Researcher: The target is the bacterial aminoacrylate peracid reductase RutC.

Target sequence: MTRQSIYADGFSHKNPIPAACRAGNMLYSGSIQGTDPATGAYGDSLERQCELMFDHVRRIVEAGGGSLAHIAKMTVWMRDRTQRAALNAVWLRAFPDPADRPARHTMQADLDGDKLIECDFVAVLD

Starting binder sequence: GYVKLVAEIDVPPADAKAAVAALRKLAETFDDPDISAQFWVDPEDVDVDEDNPEKGGIYSVELADKKNPRNFTLIAFSGLTGKLSIYEARD

Predicted complex (target, then binder):
């Protein structure tokens, strides 16, 4: 099995970690946050961070050779999980067909600084 | 495209049941050839009790364009925050 490190435009970690790793038909993302692709700054609201985070999810899965339709599971961490309505809004836009959605697990977490939300995903490619 | 919070108000606990009932009635009675309406509840952290929704749960109506369901309005009441929020999503 050959492992391939995936790097996407407008998203990078300060640590020496790729945005995702592809192994065969499986794609595993690292952590993904709601940062501006040009500046790296966090969005100034939960809603904006959700929007930016999902844009990064799309770009990363595409860089790995797939699309949002290949995402099988998304894990989400929120500083304040009571604010899931904002997450649900971007989730419904990304996955509008109730018969065709990934699994989702949303947890409360102590997130540093301005980070309100982050996620990772697993995709199964064709 | 975008997803934007376009309105948000505080709903007093005494009005929470009426707010949720209005959302359910909206979803049940909405009749438009181009827009679908769906009601759903996110119970993740609480025992949801629709008779006492101020105690928790997120109650939502999605009004989505039938031809492109990425275009929608989402109206959500959260018992967790006491807020009624309207989101607009455009593809």
């Amino acid at each position: 099995m050959t492992r391939q490190s995936i790097y996407a435009d407008g998203f990078s970690h300060k640590n020496p970690i790729p945005a995702a790793c592809r192994a065969g038909n499986m794609l595993y993302s690292g952590s993904i946050q709601g940062t501006d692709p040009a500046t790296g700054a966090y969005g100034d609201s939960l809603e904006r961070q959700c929007e930016l985070m999902f844009d990064h999810v799309r770009r990363i899965v595409e860089a790995g050779g797939g699309s949002l339709a290949h995402i099988a599971k998304m894990t989400v961490w929120m500083r304040d999980r009571t604010q899931r309505a904002a997450l649900n809004a971007v989730w419904l836009r990304a996955f509008p067909d109730p018969a065709d959605r990934p699994a989702r697990h949303t947890m409360q977490a102590d997130l540093d600084g301005d980070k309100l939300i982050e996620c990772d995903f697993v995709a199964v490619l064709d | 495209g975008y997803v934007k919070l376009v309105a948000e108000i505080d709903v007093p606990p005494a009005d929470a049941k009426a707010a949720v009932a209005a959302l359910r009635k909206l979803a049940e009675t909405f009749d438009d050839p181009d827009i679908s309406a769906q009601f759903w509840v996110d119970p993740e952290d609480v025992d949801v009790d629709e008779d006492n929704p101020e105690k928790g749960g997120i109650y939502s109506v999605e009004l989505a364009d039938k031809k492109n369901p990425r275009n929608f309005t989402l109206i959500a009441f959260s018992g967790l925050t006491g807020k009624l929020s309207i989101y607009e999503a455009r593809d």

Modeller: All the structures and binding outcomes here are computed predictions, not measurements.

Researcher: The first mutant is E44A, in a binder loop where the glutamate rests against the target's R84. Is it predicted to bind more strongly than the starting design?

Modeller: No, more weakly, so E44 stays. The mutant cannot be placed reliably on the target, which leaves its contacts unknown. Alanine removes both reach and negative charge, and either could matter beside an arginine.

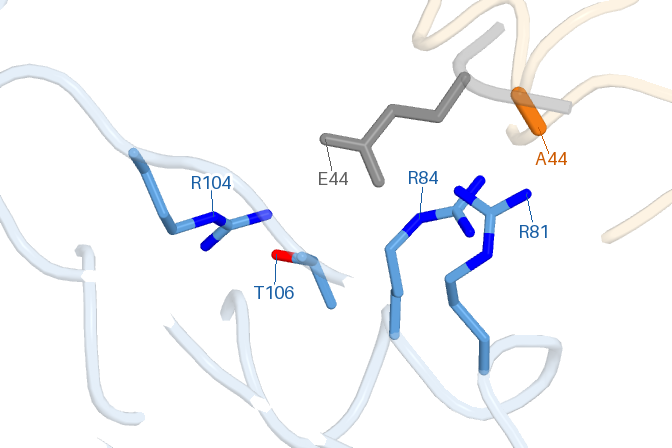
E44A, with the old side chain in gray, the new one in orange, and target residues R81, R84, R104 and T106 in blue. Each close-up shows one of several predicted models, with close polar atoms joined by dashes; the text goes by what most predictions agree on, which may be fewer bonds.

Researcher: F72, on the binder's fourth strand, lies against target L92 and R93. Going by predicted binding, do we keep or toss F72T?

Modeller: Toss it; modelled binding worsens. No dependable arrangement of the complex emerges. A phenyl ring can cover a leucine and the hydrocarbon stretch of an arginine together, and threonine is probably too small and polar to do the same.

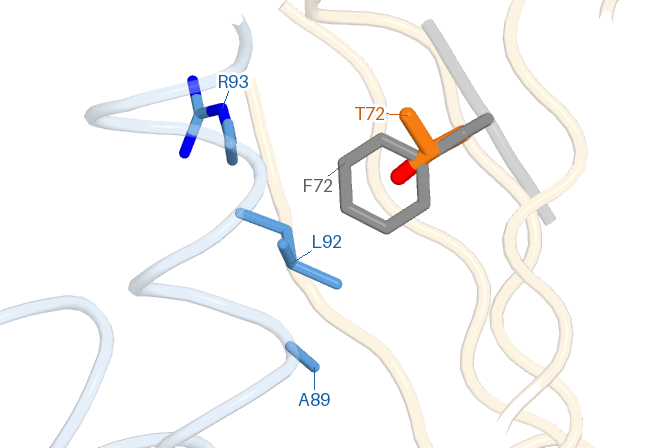
F72T, shown with target residues A89, L92 and R93.

Researcher: Binder loop residue R70 contacts target R93 and P96 and hydrogen-bonds to the R93 backbone. Is R70E expected to be favourable or unfavourable for binding?

Modeller: Neither; it looks neutral in the prediction, and R70 is retained. The glutamate only grazes target R93. Removing a positive charge near that arginine may compensate for the lost hydrogen bond and packing.

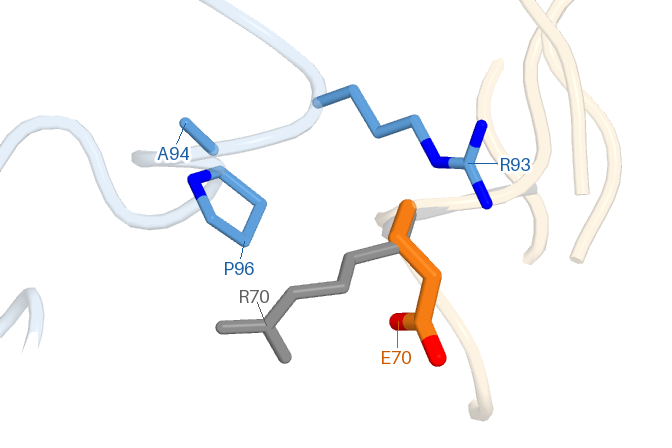
R70E, with R93, A94 and P96 of the target.

Researcher: E62, on the binder's third strand, just brushes target L92. Is E62R predicted to be the better binder?

Modeller: No, it is predicted to be far worse, and its position on the target is uncertain. The faint original contact does not explain so large a loss. One possibility is that reversing the charge is costly against a target face rich in arginine.

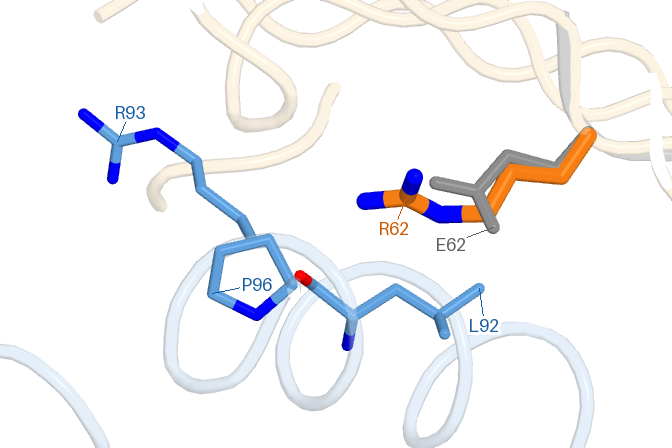
E62R laid onto the earlier design's pose, with target residues L92, R93 and P96.

Researcher: Y87, on the binder's fifth strand, covers A85, A86 and A89 of a target helix. Is predicted binding preserved, improved or reduced after Y87I?

Modeller: Greatly reduced, with no trustworthy model of the bound state. Alanines leave a shallow surface on a helix, well suited to a flat ring. Isoleucine is hydrophobic, but it is shorter and branched, and probably cannot spread across that patch.

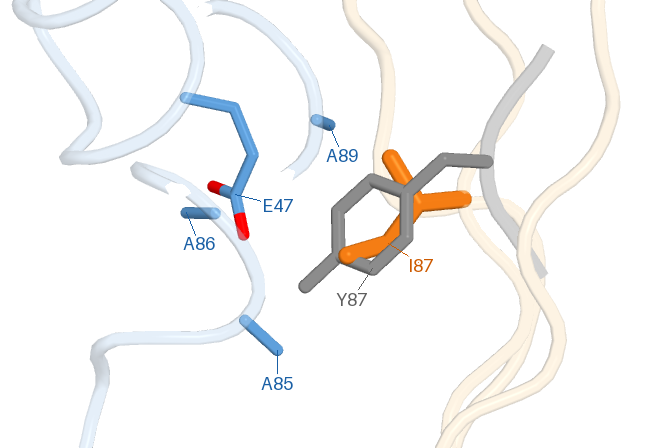
Y87I, alongside target residues E47, A85, A86 and A89.

Researcher: Y87M replaces the same tyrosine over the target's alanines. Is this mutant modelled as a stronger binder than the current lead, which is still the starting design?

Modeller: No, weaker, though the predicted loss is smaller than with isoleucine. Its placement is also unreliable. Flexible methionine might follow the helix surface somewhat better while still lacking the ring's broad face.

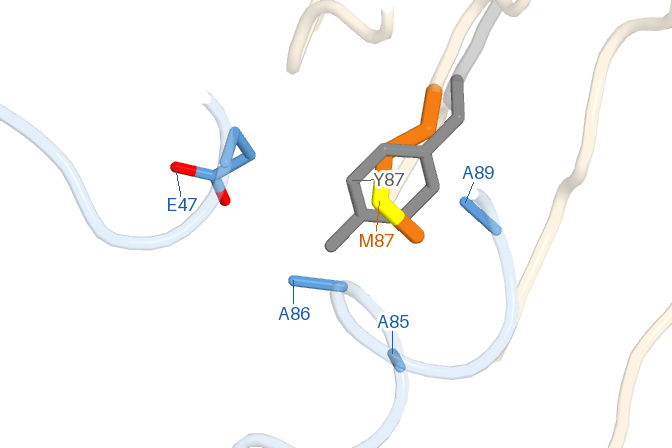
Y87M, with the target's E47, A85, A86 and A89.

Researcher: F72A changes the binder phenylalanine that sits on target L92 and R93. Keep or toss, according to the prediction?

Modeller: Toss; computed binding worsens sharply, and there is no credible complex to inspect. Alanine leaves even less side chain than threonine and fares worse, which fits the idea that this site needs a large nonpolar surface.

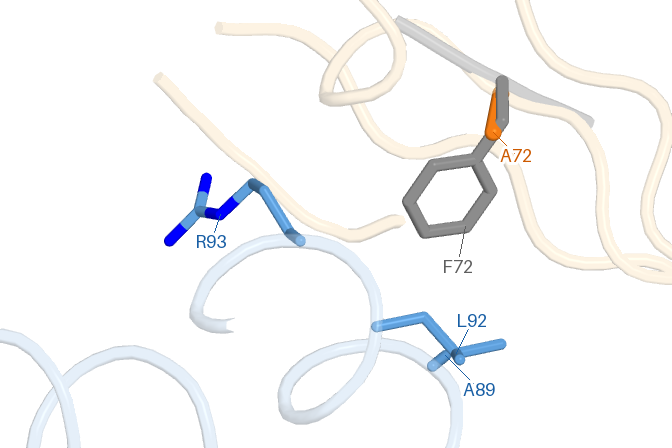
F72A, shown with A89, L92 and R93 of the target.

Researcher: S85, on the binder's fifth strand, has no consistent contact with the target. Is S85K favourable or unfavourable for predicted binding?

Modeller: Favourable, and this mutant becomes the current lead. The lysine hydrogen-bonds to target Q83. Binder Y87 also gains a hydrogen bond to target E47, and binder L74 now meets target N88, while binder W40 loses its packing with N88 and binder T81 with target T82. Lysine probably helps by spanning a gap that serine cannot, and its charge should suit the nearby E47.

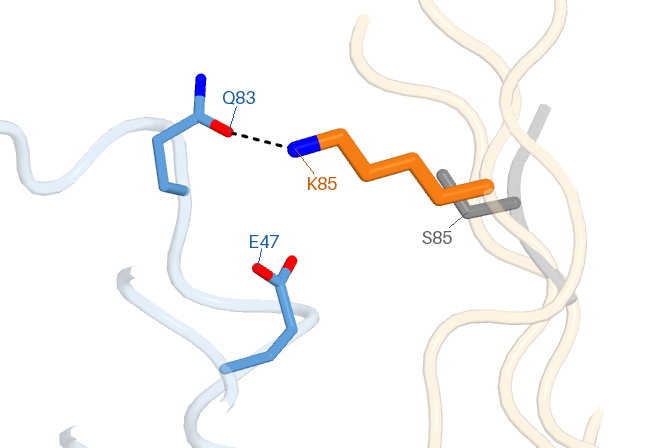
S85K, with target residues E47 and Q83.

Researcher: With K85 carried forward, consider S78D on the binder's fourth strand, where the serine lightly touches target T82. Is this predicted to be the better binder?

Modeller: No, it is predicted to be much worse. The aspartate only skims target T82 and Q83, and binder L80 loses its packing against T82. A likely cost is bringing a carboxylate to the interface without a salt bridge or hydrogen bond to make up for displaced water.

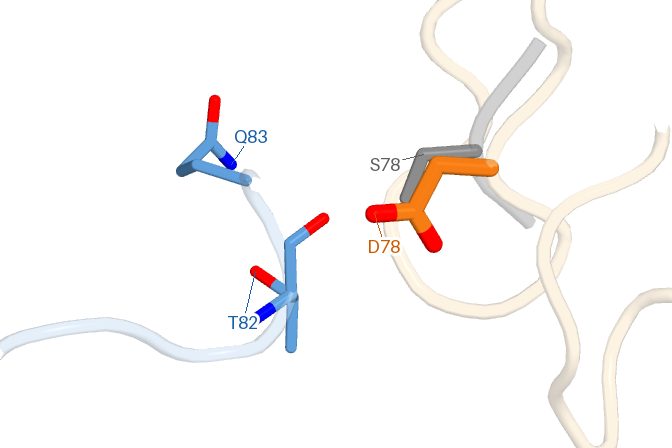
S78D, beside the target's T82 and Q83.

Researcher: Binder Y87 now lies against target E47, A85, A86 and A89, and hydrogen-bonds to E47 and the A86 backbone. Does Y87L preserve, improve or reduce modelled binding?

Modeller: It reduces it greatly in the prediction. Leucine keeps only the contact with target A85, and binder V3 comes away from target R93. New salt bridges join binder D42 to target R104 and binder K85 to target E47, and binder S78 hydrogen-bonds to the target's T82 backbone, but these do not compensate. As with isoleucine and methionine, hydrophobicity alone seems a poor substitute for tyrosine's ring and hydroxyl.

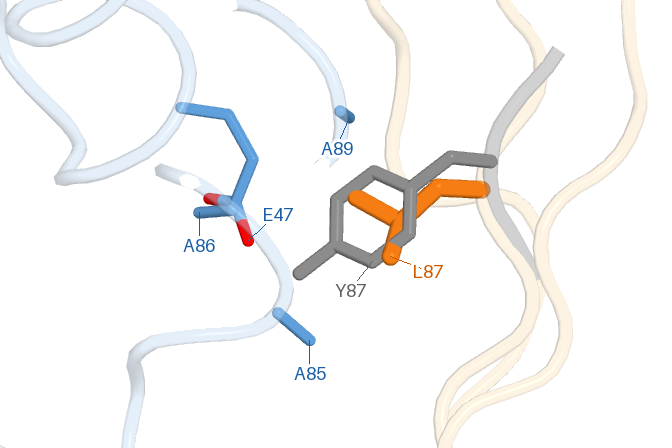
Y87L, with target residues E47, A85, A86 and A89.

Researcher: V3, in the binder's N-terminal loop, nestles against target A89, V90 and R93. Is V3K expected to bind more strongly than the current lead?

Modeller: No, far more weakly, and the prediction settles on no reliable binding mode. Lysine would bring a charge onto a largely nonpolar patch, next to the target's positive R93, and both features are plausibly harmful.

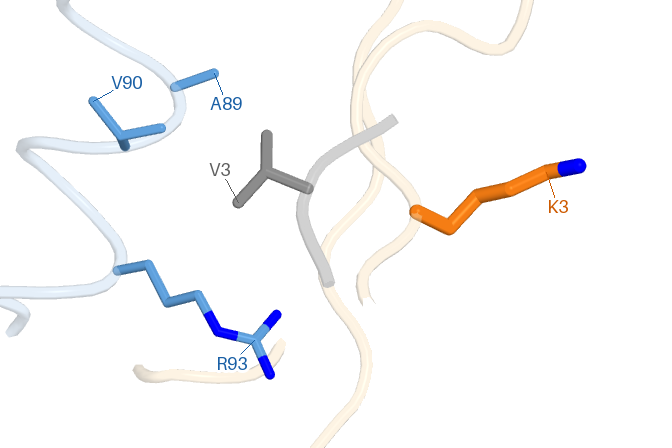
V3K, shown with the target's A89, V90 and R93.

Researcher: In the current lead, binder F72 contacts target A89, L92 and R93. Do the predictions say keep or toss for F72Q?

Modeller: Toss; predicted binding falls steeply. The bound arrangement is too uncertain to give new contacts. Glutamine is longer than threonine or alanine but ends in a polar amide, so the likely need here is a broad hydrophobic face, which none of them supplies.

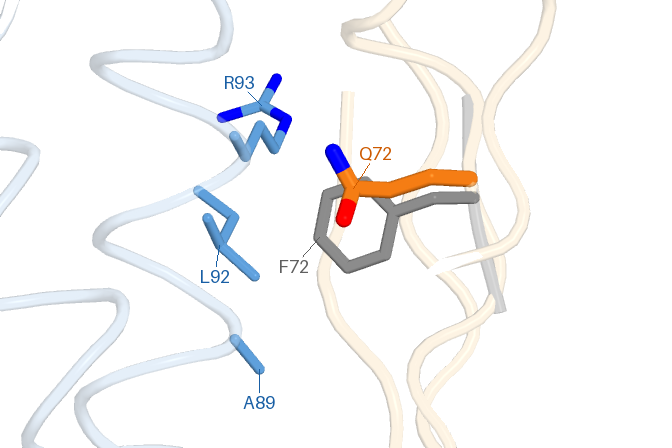
F72Q, alongside target residues A89, L92 and R93.

Researcher: G1, at the tip of the binder's N-terminal loop, makes only glancing contact with target E51 and R93. State whether G1I is computed to be favourable or unfavourable for binding.

Modeller: Favourable, so it joins K85 in the current lead. The isoleucine settles against target F54, V90, R93 and A94, and its backbone hydrogen-bonds to target D55. Farther away, binder E44 gains a salt bridge with target R104 and hydrogen bonds from its own backbone to target R81 and to the backbone of target T106. Binder R70 loses its hydrogen bond to the target's R93 backbone. The gain probably comes from filling a hydrophobic patch that glycine leaves open, although the shifts around E44 may contribute.

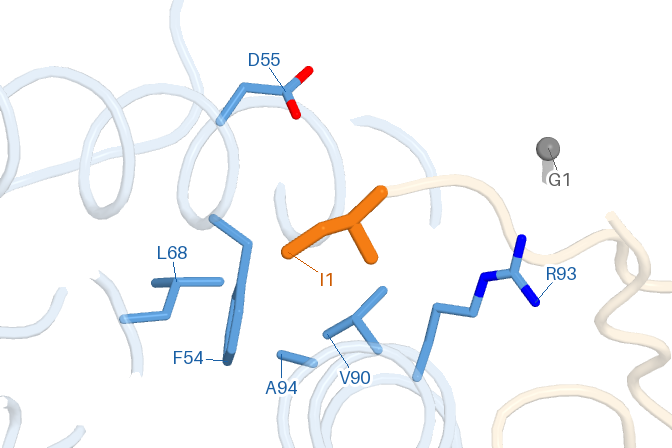
G1I, with the old binder laid onto the new pose and target residues F54, D55, L68, V90, R93 and A94.

Researcher: I58, on the binder's third strand, leans on target R84. Is I58D predicted to be the better binder?

Modeller: No, it is predicted to be worse, even though the aspartate forms a salt bridge with R84. Binder E44 loses its salt bridge to target R104 and its backbone hydrogen bond to target R81, and binder I1 loses contact with target A94. R84 already has acidic partners in binder D42 and D45, so another may be worth less than nonpolar support for its side chain.

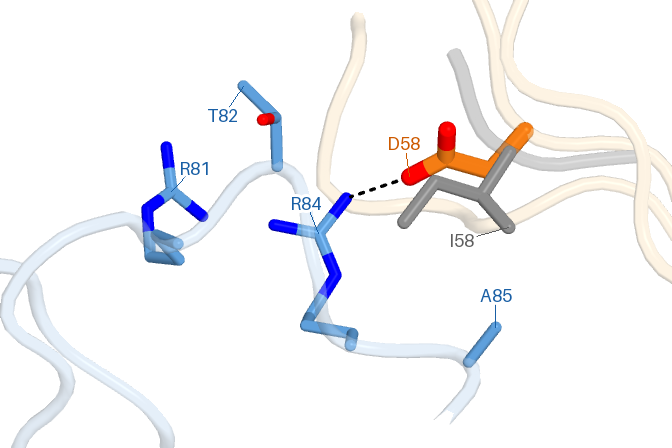
I58D, with R81, T82, R84 and A85 of the target.

Researcher: Binder I1 touches target F54, V90, R93 and A94, with its backbone bonded to target D55. Is expected binding preserved, improved or reduced following I1V?

Modeller: Greatly reduced. Valine retains only a faint contact with target R93. The bonding around that arginine changes too: binder N71 and the binder's R70 backbone lose their hydrogen bonds to it, while R70 moves away from its charge and bonds to its backbone again. Isoleucine's extra carbon may provide the reach needed to seat the whole terminus.

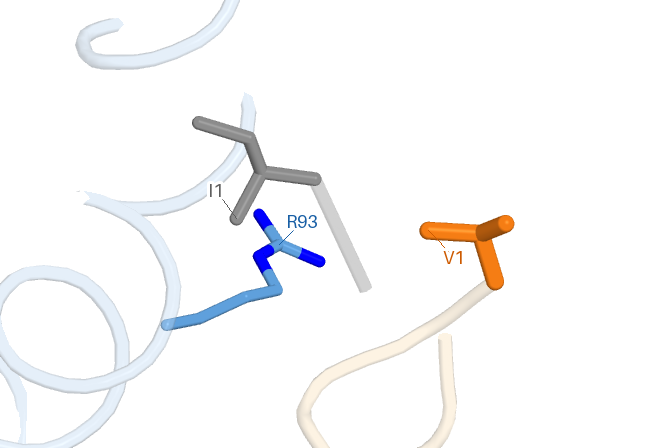
I1V, with the old binder laid onto the new pose and target residue R93.

Researcher: In the current lead, binder R70 rests on target R93 and P96 and hydrogen-bonds to R93 through its own backbone, with the positive charges close together. Is R70N a stronger binder in the prediction?

Modeller: No, it is predicted to be weaker. Asparagine keeps the backbone hydrogen bond and the P96 contact but no longer lies against R93, and binder L74 loses contact with target N88. The lost packing may outweigh any relief from repulsion. Glutamate was neutral here in an earlier design, perhaps because its opposite charge offered compensation that asparagine lacks.

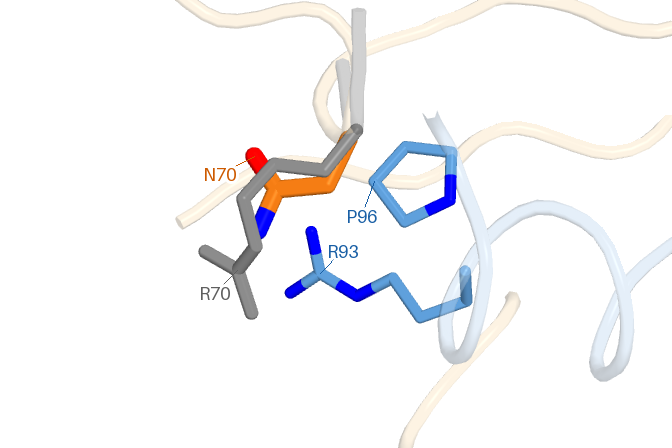
R70N, beside target residues R93 and P96.

Researcher: V3E replaces the binder valine that contacts target A89, V90 and R93. Keep or toss, on modelled binding?

Modeller: Toss; predicted binding is much worse. The glutamate still meets A89 and V90, but it loses R93 and sits near the target's negative E51. Binder I1 loses its packing with target F54 and A94 and its hydrogen bond to target D55, and a new salt bridge from binder E44 to target R84 does not make up for this. Since lysine also fares badly, the site seems to prefer a compact nonpolar residue to either charge.

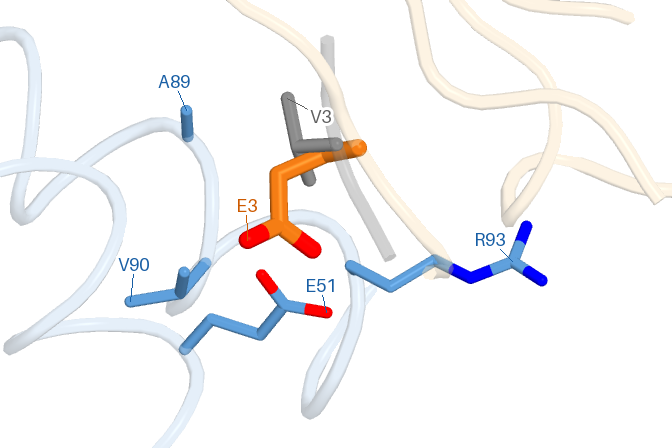
V3E, with the target's E51, A89, V90 and R93.

Researcher: Which design comes out best overall?

Modeller: The one carrying S85K and G1I. It is predicted to bind far better than the starting design, and its interface is modelled with confidence.

Final binder sequence: IYVKLVAEIDVPPADAKAAVAALRKLAETFDDPDISAQFWVDPEDVDVDEDNPEKGGIYSVELADKKNPRNFTLIAFSGLTGKLKIYEARD

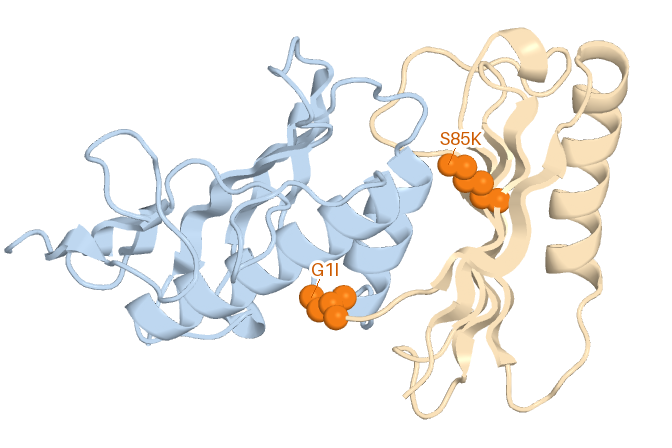
The whole final complex, with the target in pale blue, the binder in pale orange and the side chains from G1I and S85K as orange spheres.

Researcher: What does this target want from a binder?

Modeller: The predictions favor well-fitted nonpolar cover along the target helix that runs from R84 to A94. On the binder, that means isoleucine at position 1 reaching target F54 and V90, valine at 3, phenylalanine at 72 over target L92 and R93, and tyrosine at 87 across the target's alanines, hydrogen-bonded to its E47.

Around that core, they favor lysine at binder position 85, which in the final complex pairs with target E47 and Q83, and an acidic binder loop of D42, E44 and D45 facing target R81, R84 and R104. Of those acids, only E44 is tested by a replacement. Isoleucine is preferred to aspartate at binder position 58, and arginine to asparagine at 70, although glutamate is tolerated there in the starting design.

The predictions argue against trading the binder's rings at 72 and 87 for non-aromatic side chains, shortening I1 or E44, placing either charge at 3, adding aspartate at 78, or reversing the charge at 62. They favor preserving close packing, even over a replacement that offers a new salt bridge.